# Tuning a minibinder against a DUF3775 protein

How can a small helical protein cover a surface where greasy side chains lie among charged groups and exposed loop backbone? The hydrophobic patches need covering, while any polar group cut off from water needs a new partner. This site, on a DUF3775 domain-containing protein from Acetobacteraceae, poses both problems at once.

Target sequence, possibly one domain of the protein: MLNELDVLEARHIADLALDARKVRDRLLEKVREADLGEPKPIRGEHNPAANVELTDVLASEPEFVALNQAIARLPRDMREKIWLVMRVGFGDLGISDWDSAVNAASALTDDDLAVNLAGDPDLHDHLRKGLYALGAAVPPDNAG

Starting binder, with 73 residues in two helices and a connecting loop: NKKKRKKYILRVLKRQIRYALRQIKRIEKKFRKIRKKNKFLSPEQFVYYRRQVDKYYNLALQLAIQFIKVQAQ

Every structure and outcome here is a computed prediction, and no binding has been measured. Each step mutates the parent sequence, meaning the best binder so far, and only a variant that ranks higher replaces it.

## 1. K14R

K14R, in the first helix, is expected to enhance affinity and enters the parent sequence. Like lysine, arginine hydrogen-bonds to the backbone of target V31, R32 and A34. It also lies against target L36 and forms a salt bridge with E38, probably because its broad guanidinium group can reach more partners.

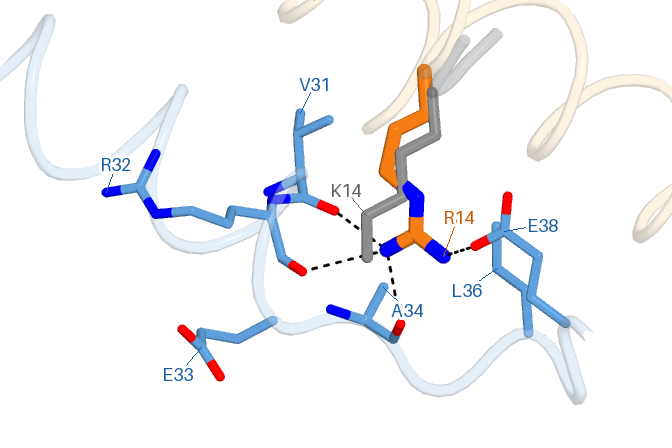
K14R is shown with the old side chain in gray, the new one in orange and target residues, including V31, R32, A34, L36 and E38, in blue. Dashes in these pictures mark polar contacts in a single prediction; a bond that most other predictions lack is treated as absent in the text.

## 2. R14H+L41Q+V53Y

With R14H+L41Q+V53Y, the modelled interface deteriorates sharply. Histidine bonds to the backbone of target G37 but gives up arginine's hydrogen bonds and salt bridge. In the binder's loop, Q41 loses the backbone bonds to target R87 and D92, while binder Y53 gains contact with target P121. Either loss could account for the decline.

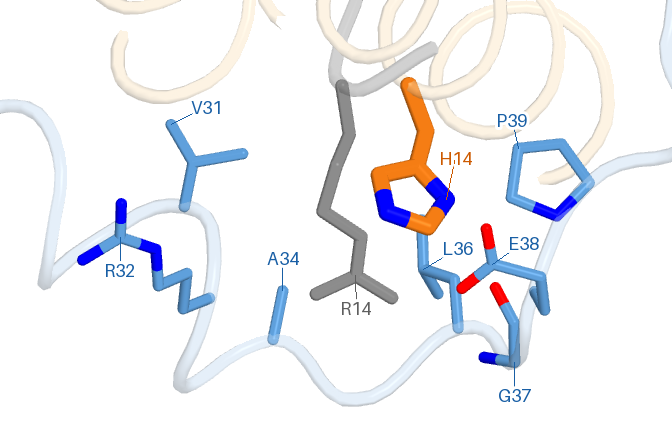
R14H is shown beside target V31, R32, A34 and L36 to P39.

## 3. N58T

N58T, in the second helix, ranks higher and is kept. Both side chains only graze target L58. Elsewhere, binder R35 gains a hydrogen bond to the backbone of target D92, and binder R14 loses its salt bridge. These contacts offer no clear explanation for the gain.

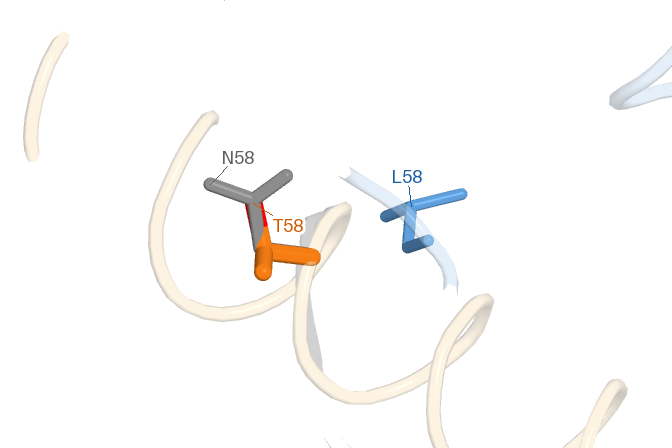
N58T appears next to target L58.

## 4. Y8F+R14I+Y57A

Y8F+R14I+Y57A is predicted to weaken binding greatly. Isoleucine still touches target L36, but its hydrocarbon side chain cannot donate arginine's hydrogen bonds. Alanine removes most of the packing against target R24 and P121, and binder position 8 has no stable contact before or after. Losing binder R14 again accompanies a large drop, though neither step isolates it.

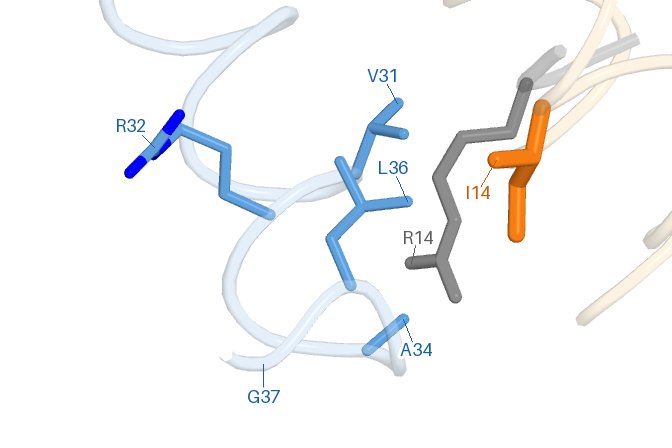
R14I is drawn with target V31, R32, A34, L36 and G37.

## 5. R35M+F46Y+Y57D

The modelled interface improves with R35M+F46Y+Y57D, and all three carry forward. Methionine trades hydrogen bonds to the target backbone for packing against target F90. Tyrosine keeps phenylalanine's place among target W83, M86, R87, F90 and D92. Aspartate retains contact with target R24 and P121 and adds a salt bridge to R24. That charge pairing is a plausible contributor, but the gain belongs to the set.

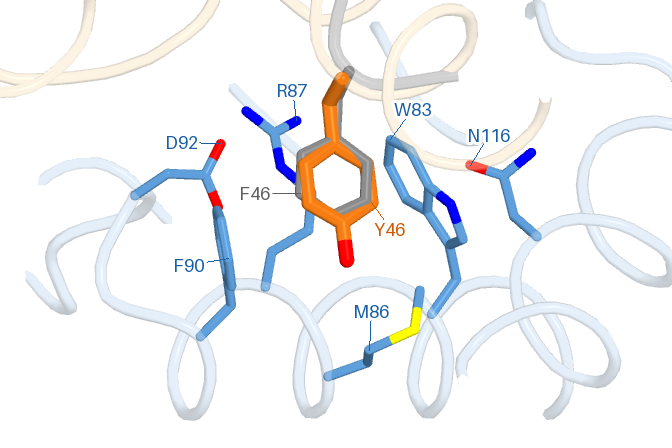
F46Y sits among target W83, M86, R87, F90, D92 and N116.

## 6. L13F+Y46P+R51H+L61Y

L13F+Y46P+R51H+L61Y is expected to reduce affinity. Proline, which tends to disturb helices, removes the ring that rests on target W83, M86 and F90. Histidine replaces salt bridges to target D111 and D112 with a hydrogen bond to D112. Binder Y61 stays against target R24 and F64, and binder F13 finds no lasting partner. The missing ring is a reasonable suspect.

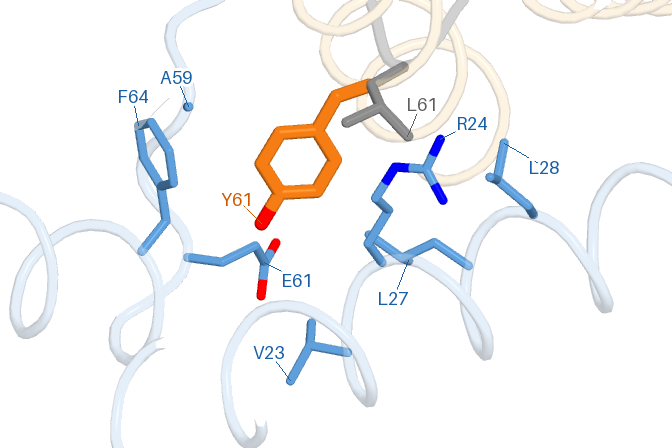
L61Y is shown near target R24, L27, L28, E61 and F64.

## 7. F40G+P43A+I65K+Q66L

F40G+P43A+I65K+Q66L is predicted to strengthen binding and becomes the parent sequence. Lysine's long carbon chain preserves contact with target L27 and V57, and its amine bonds to the backbone of target A59. The other three mutations reduce direct contact, yet binder L41 gains a backbone-to-backbone hydrogen bond with target D92. Glycine may let the loop settle more closely, although it is not tested alone.

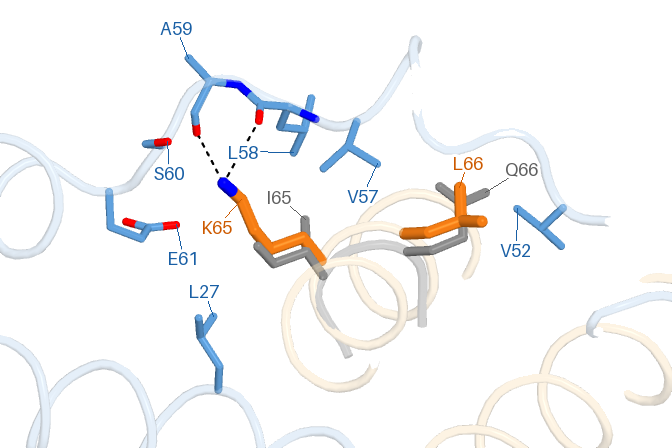
I65K and Q66L appear with target L27, V52, V57 and A59.

## 8. K69H

K69H leaves the ranking essentially unchanged, so the parent sequence stands. Lysine only brushes target D56, whereas histidine rests on V57, and binder L66 picks up target V52 and L54. Extra contacts do not necessarily make a better design.

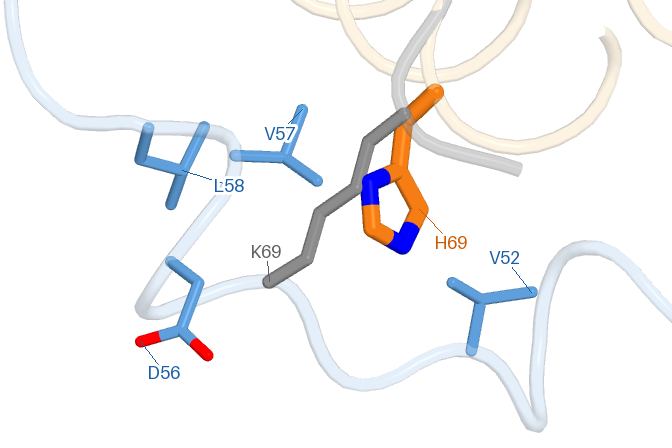
K69H is drawn beside target V52, D56, V57 and L58.

## 9. R51K

R51K is predicted to be tolerated, without a gain. Arginine pairs with target D111 and D112, while lysine pairs only with D112. A positive charge beside this acidic patch may be sufficient.

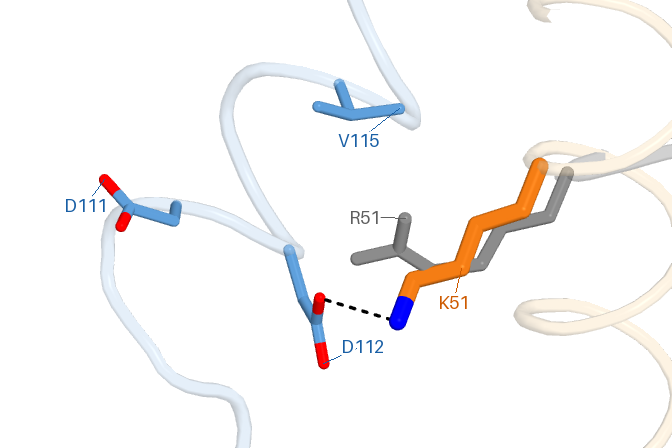
R51K is shown with target D111, D112 and V115.

## 10. D54E+L61K+L63K

D54E+L61K+L63K ranks level with the parent sequence. Glutamate keeps aspartate's contacts with target V115 and G119. Binder K61 loses target L28 but still lies along R24 and F64, suggesting that its carbon chain can partly stand in for leucine. Binder position 63 has little contact to lose.

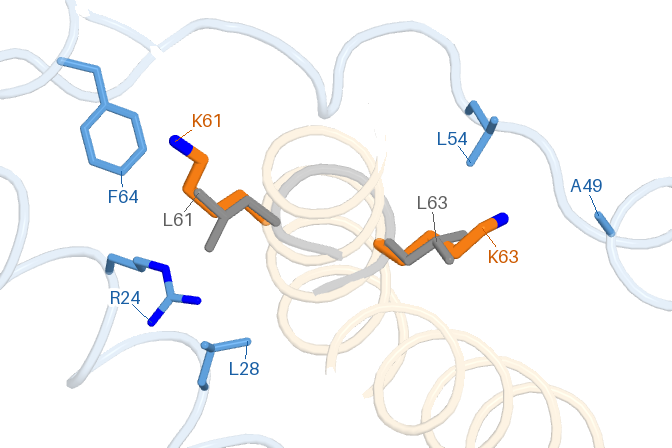
L61K and L63K appear with target R24, L28, A49, L54 and F64.

## 11. S42T

Expected affinity holds steady with S42T. Serine and threonine both offer a small hydroxyl-bearing side chain, and at this loop position neither does more than skim target R87.

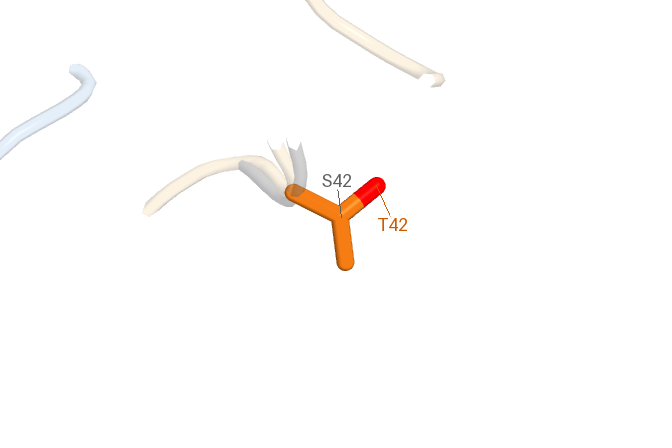
S42T is shown with no target residue close enough to draw.

## 12. R32Q

R32Q makes no appreciable difference to the ranking. Arginine leans on target F90 and bonds to its backbone, while glutamine scarcely reaches it. This hydrogen bond therefore appears dispensable.

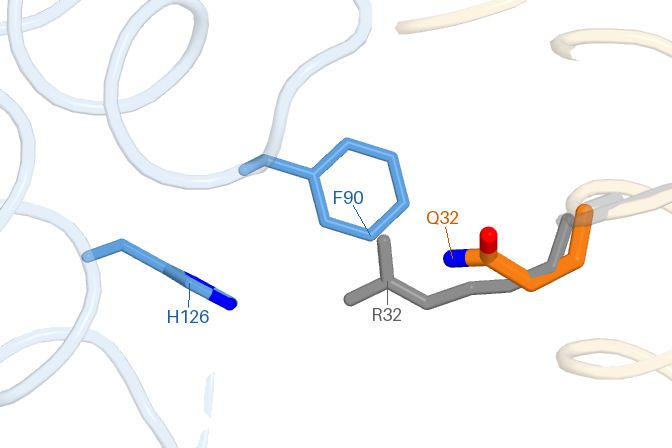
R32Q is drawn with target F90 and H126.

## 13. L21N+L41Y+R51W+F67M

L21N+L41Y+R51W+F67M is predicted to be severely damaging. In the parent sequence, these positions meet target L28, the R87 and D92 region, the D111 and D112 pair, and the patch around V31, respectively. The variant cannot be placed reliably on the target, so its contacts cannot be interpreted. Disturbing several attachment points together may be too much.

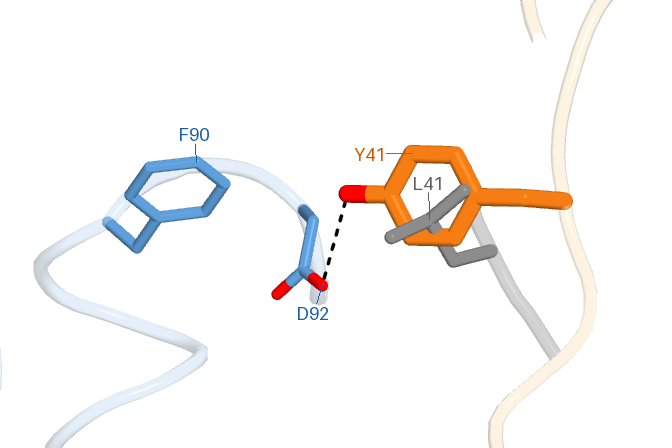
L41Y appears with target F90 and D92.

## 14. R50I

R50I is predicted to be neutral. Isoleucine loses the salt bridge to target D120 but still presses against N116 and D120, and adds G119. Packing seems to serve as well as charge pairing here.

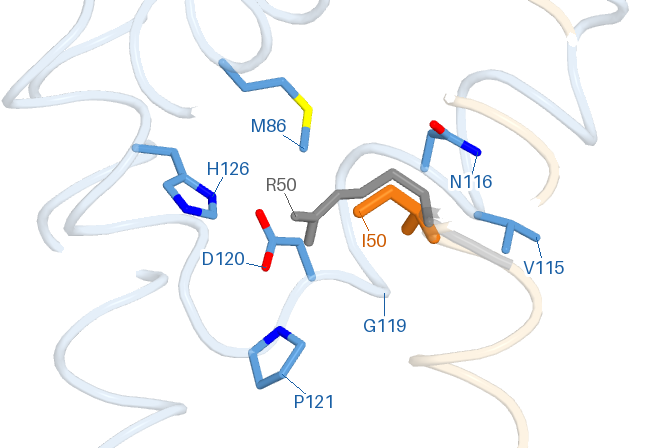
R50I is shown near target M86, N116, G119 and D120.

## 15. A43I

With A43I, the design ranks about where it was. Isoleucine fits against target W83, A104 and L108, where alanine makes only glancing contact. However, binder L41 loses its backbone bond to target D92, and binder R11 its bond to target G37, so gains and losses may cancel.

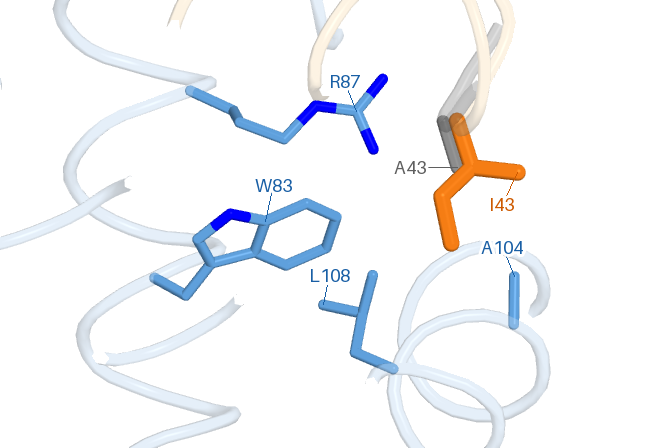
A43I is drawn beside target W83, R87, A104 and L108.

## 16. R32W+L41A+S42A+F67L

R32W+L41A+S42A+F67L ranks lower. Tryptophan spreads over target F90, G91 and D92, but binder A41 lets go of target D92, and binder A42 remains peripheral. Leucine loses phenylalanine's hold on target V31, A34 and L36, and binder L10 and R11 also release target L36. These losses seem to outweigh new salt bridges from binder R18 to target D35 and E38.

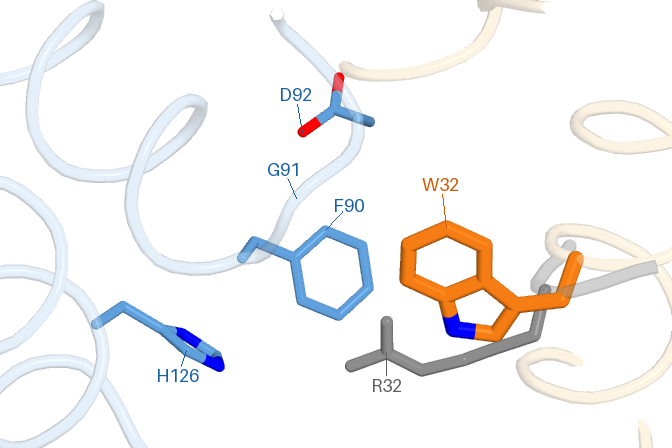
R32W appears with target F90, G91, D92 and H126.

## 17. R50Q

R50Q is expected to leave affinity much the same. Glutamine stays against target N116 and D120 without the salt bridge. Together with R50I, this suggests that the position does not need a positive charge.

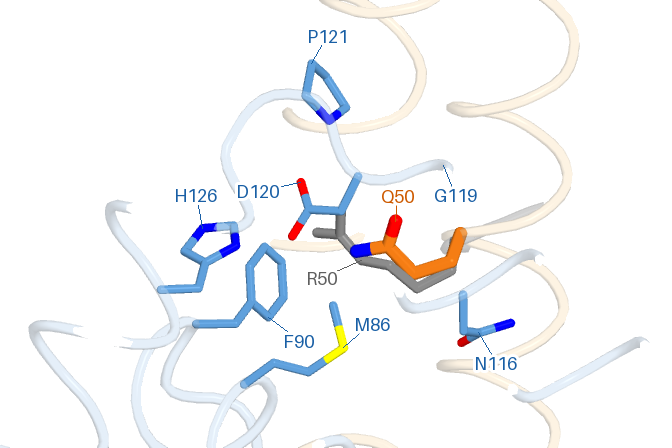
R50Q is shown near target N116, G119, D120 and P121.

## 18. Y8R+Q16A+M35L+R51K

Y8R+Q16A+M35L+R51K ranks alongside the parent sequence and is not kept. Binder position 8 loses target I42, while binder A16 meets target P48. Leucine retains target G91 and D92 but not F90, and lysine again pairs with target D112. These exchanges appear minor or mutually offsetting.

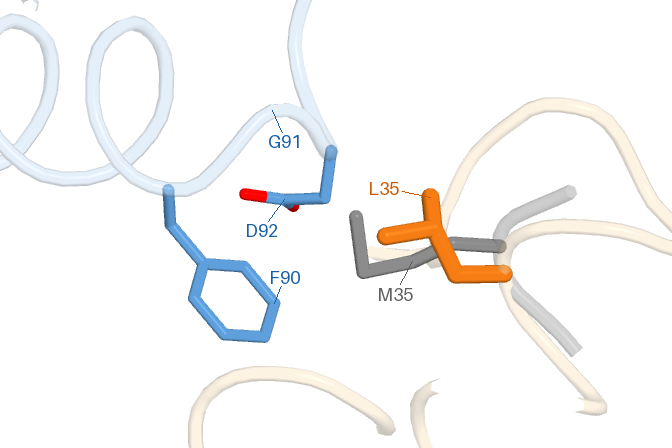
M35L is drawn with target F90, G91 and D92.

## What this target wants from a binder

The best design comes from step 7. It carries K14R+R35M+F40G+P43A+F46Y+Y57D+N58T+I65K+Q66L, ranks far higher than the start and has a confidently predicted interface.

Final sequence: NKKKRKKYILRVLRRQIRYALRQIKRIEKKFRKIMKKNKGLSAEQYVYYRRQVDKYDTLALQLAKLFIKVQAQ

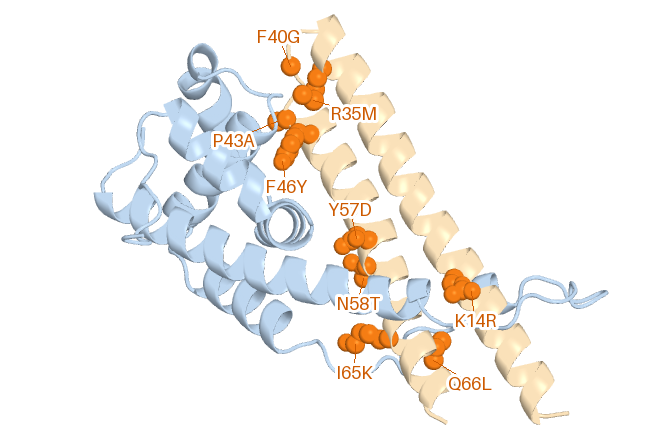
The final complex shows the target in pale blue and the binder in pale orange, with side chains that differ from the start as orange spheres.

The predictions favor a long hydrogen-bond donor at binder position 14, facing the backbone of target V31, R32 and A34. Arginine beats lysine there in a direct comparison. Threonine likewise beats asparagine at binder position 58, for unclear reasons.

Evidence from combined mutations is less certain. It favors aromatic rings at binder position 46, against target W83, M86 and F90, and at binder position 67, against target V31 and L36. It also supports keeping binder L41, whose backbone bonds to target R87 and D92. Among charged residues, the favored arrangement places binder D57 beside target R24, arginine or lysine at binder position 51 beside target D112, and binder K65 within reach of the backbone of target A59.

Binder positions 32, 42, 43, 50 and 69 accept the single mutations tried, with no predicted benefit. The changes to avoid are those seen in lower-ranking combinations: shortening binder R14, replacing L41, removing the ring at 46 or 67, and losing the positive charge at 51.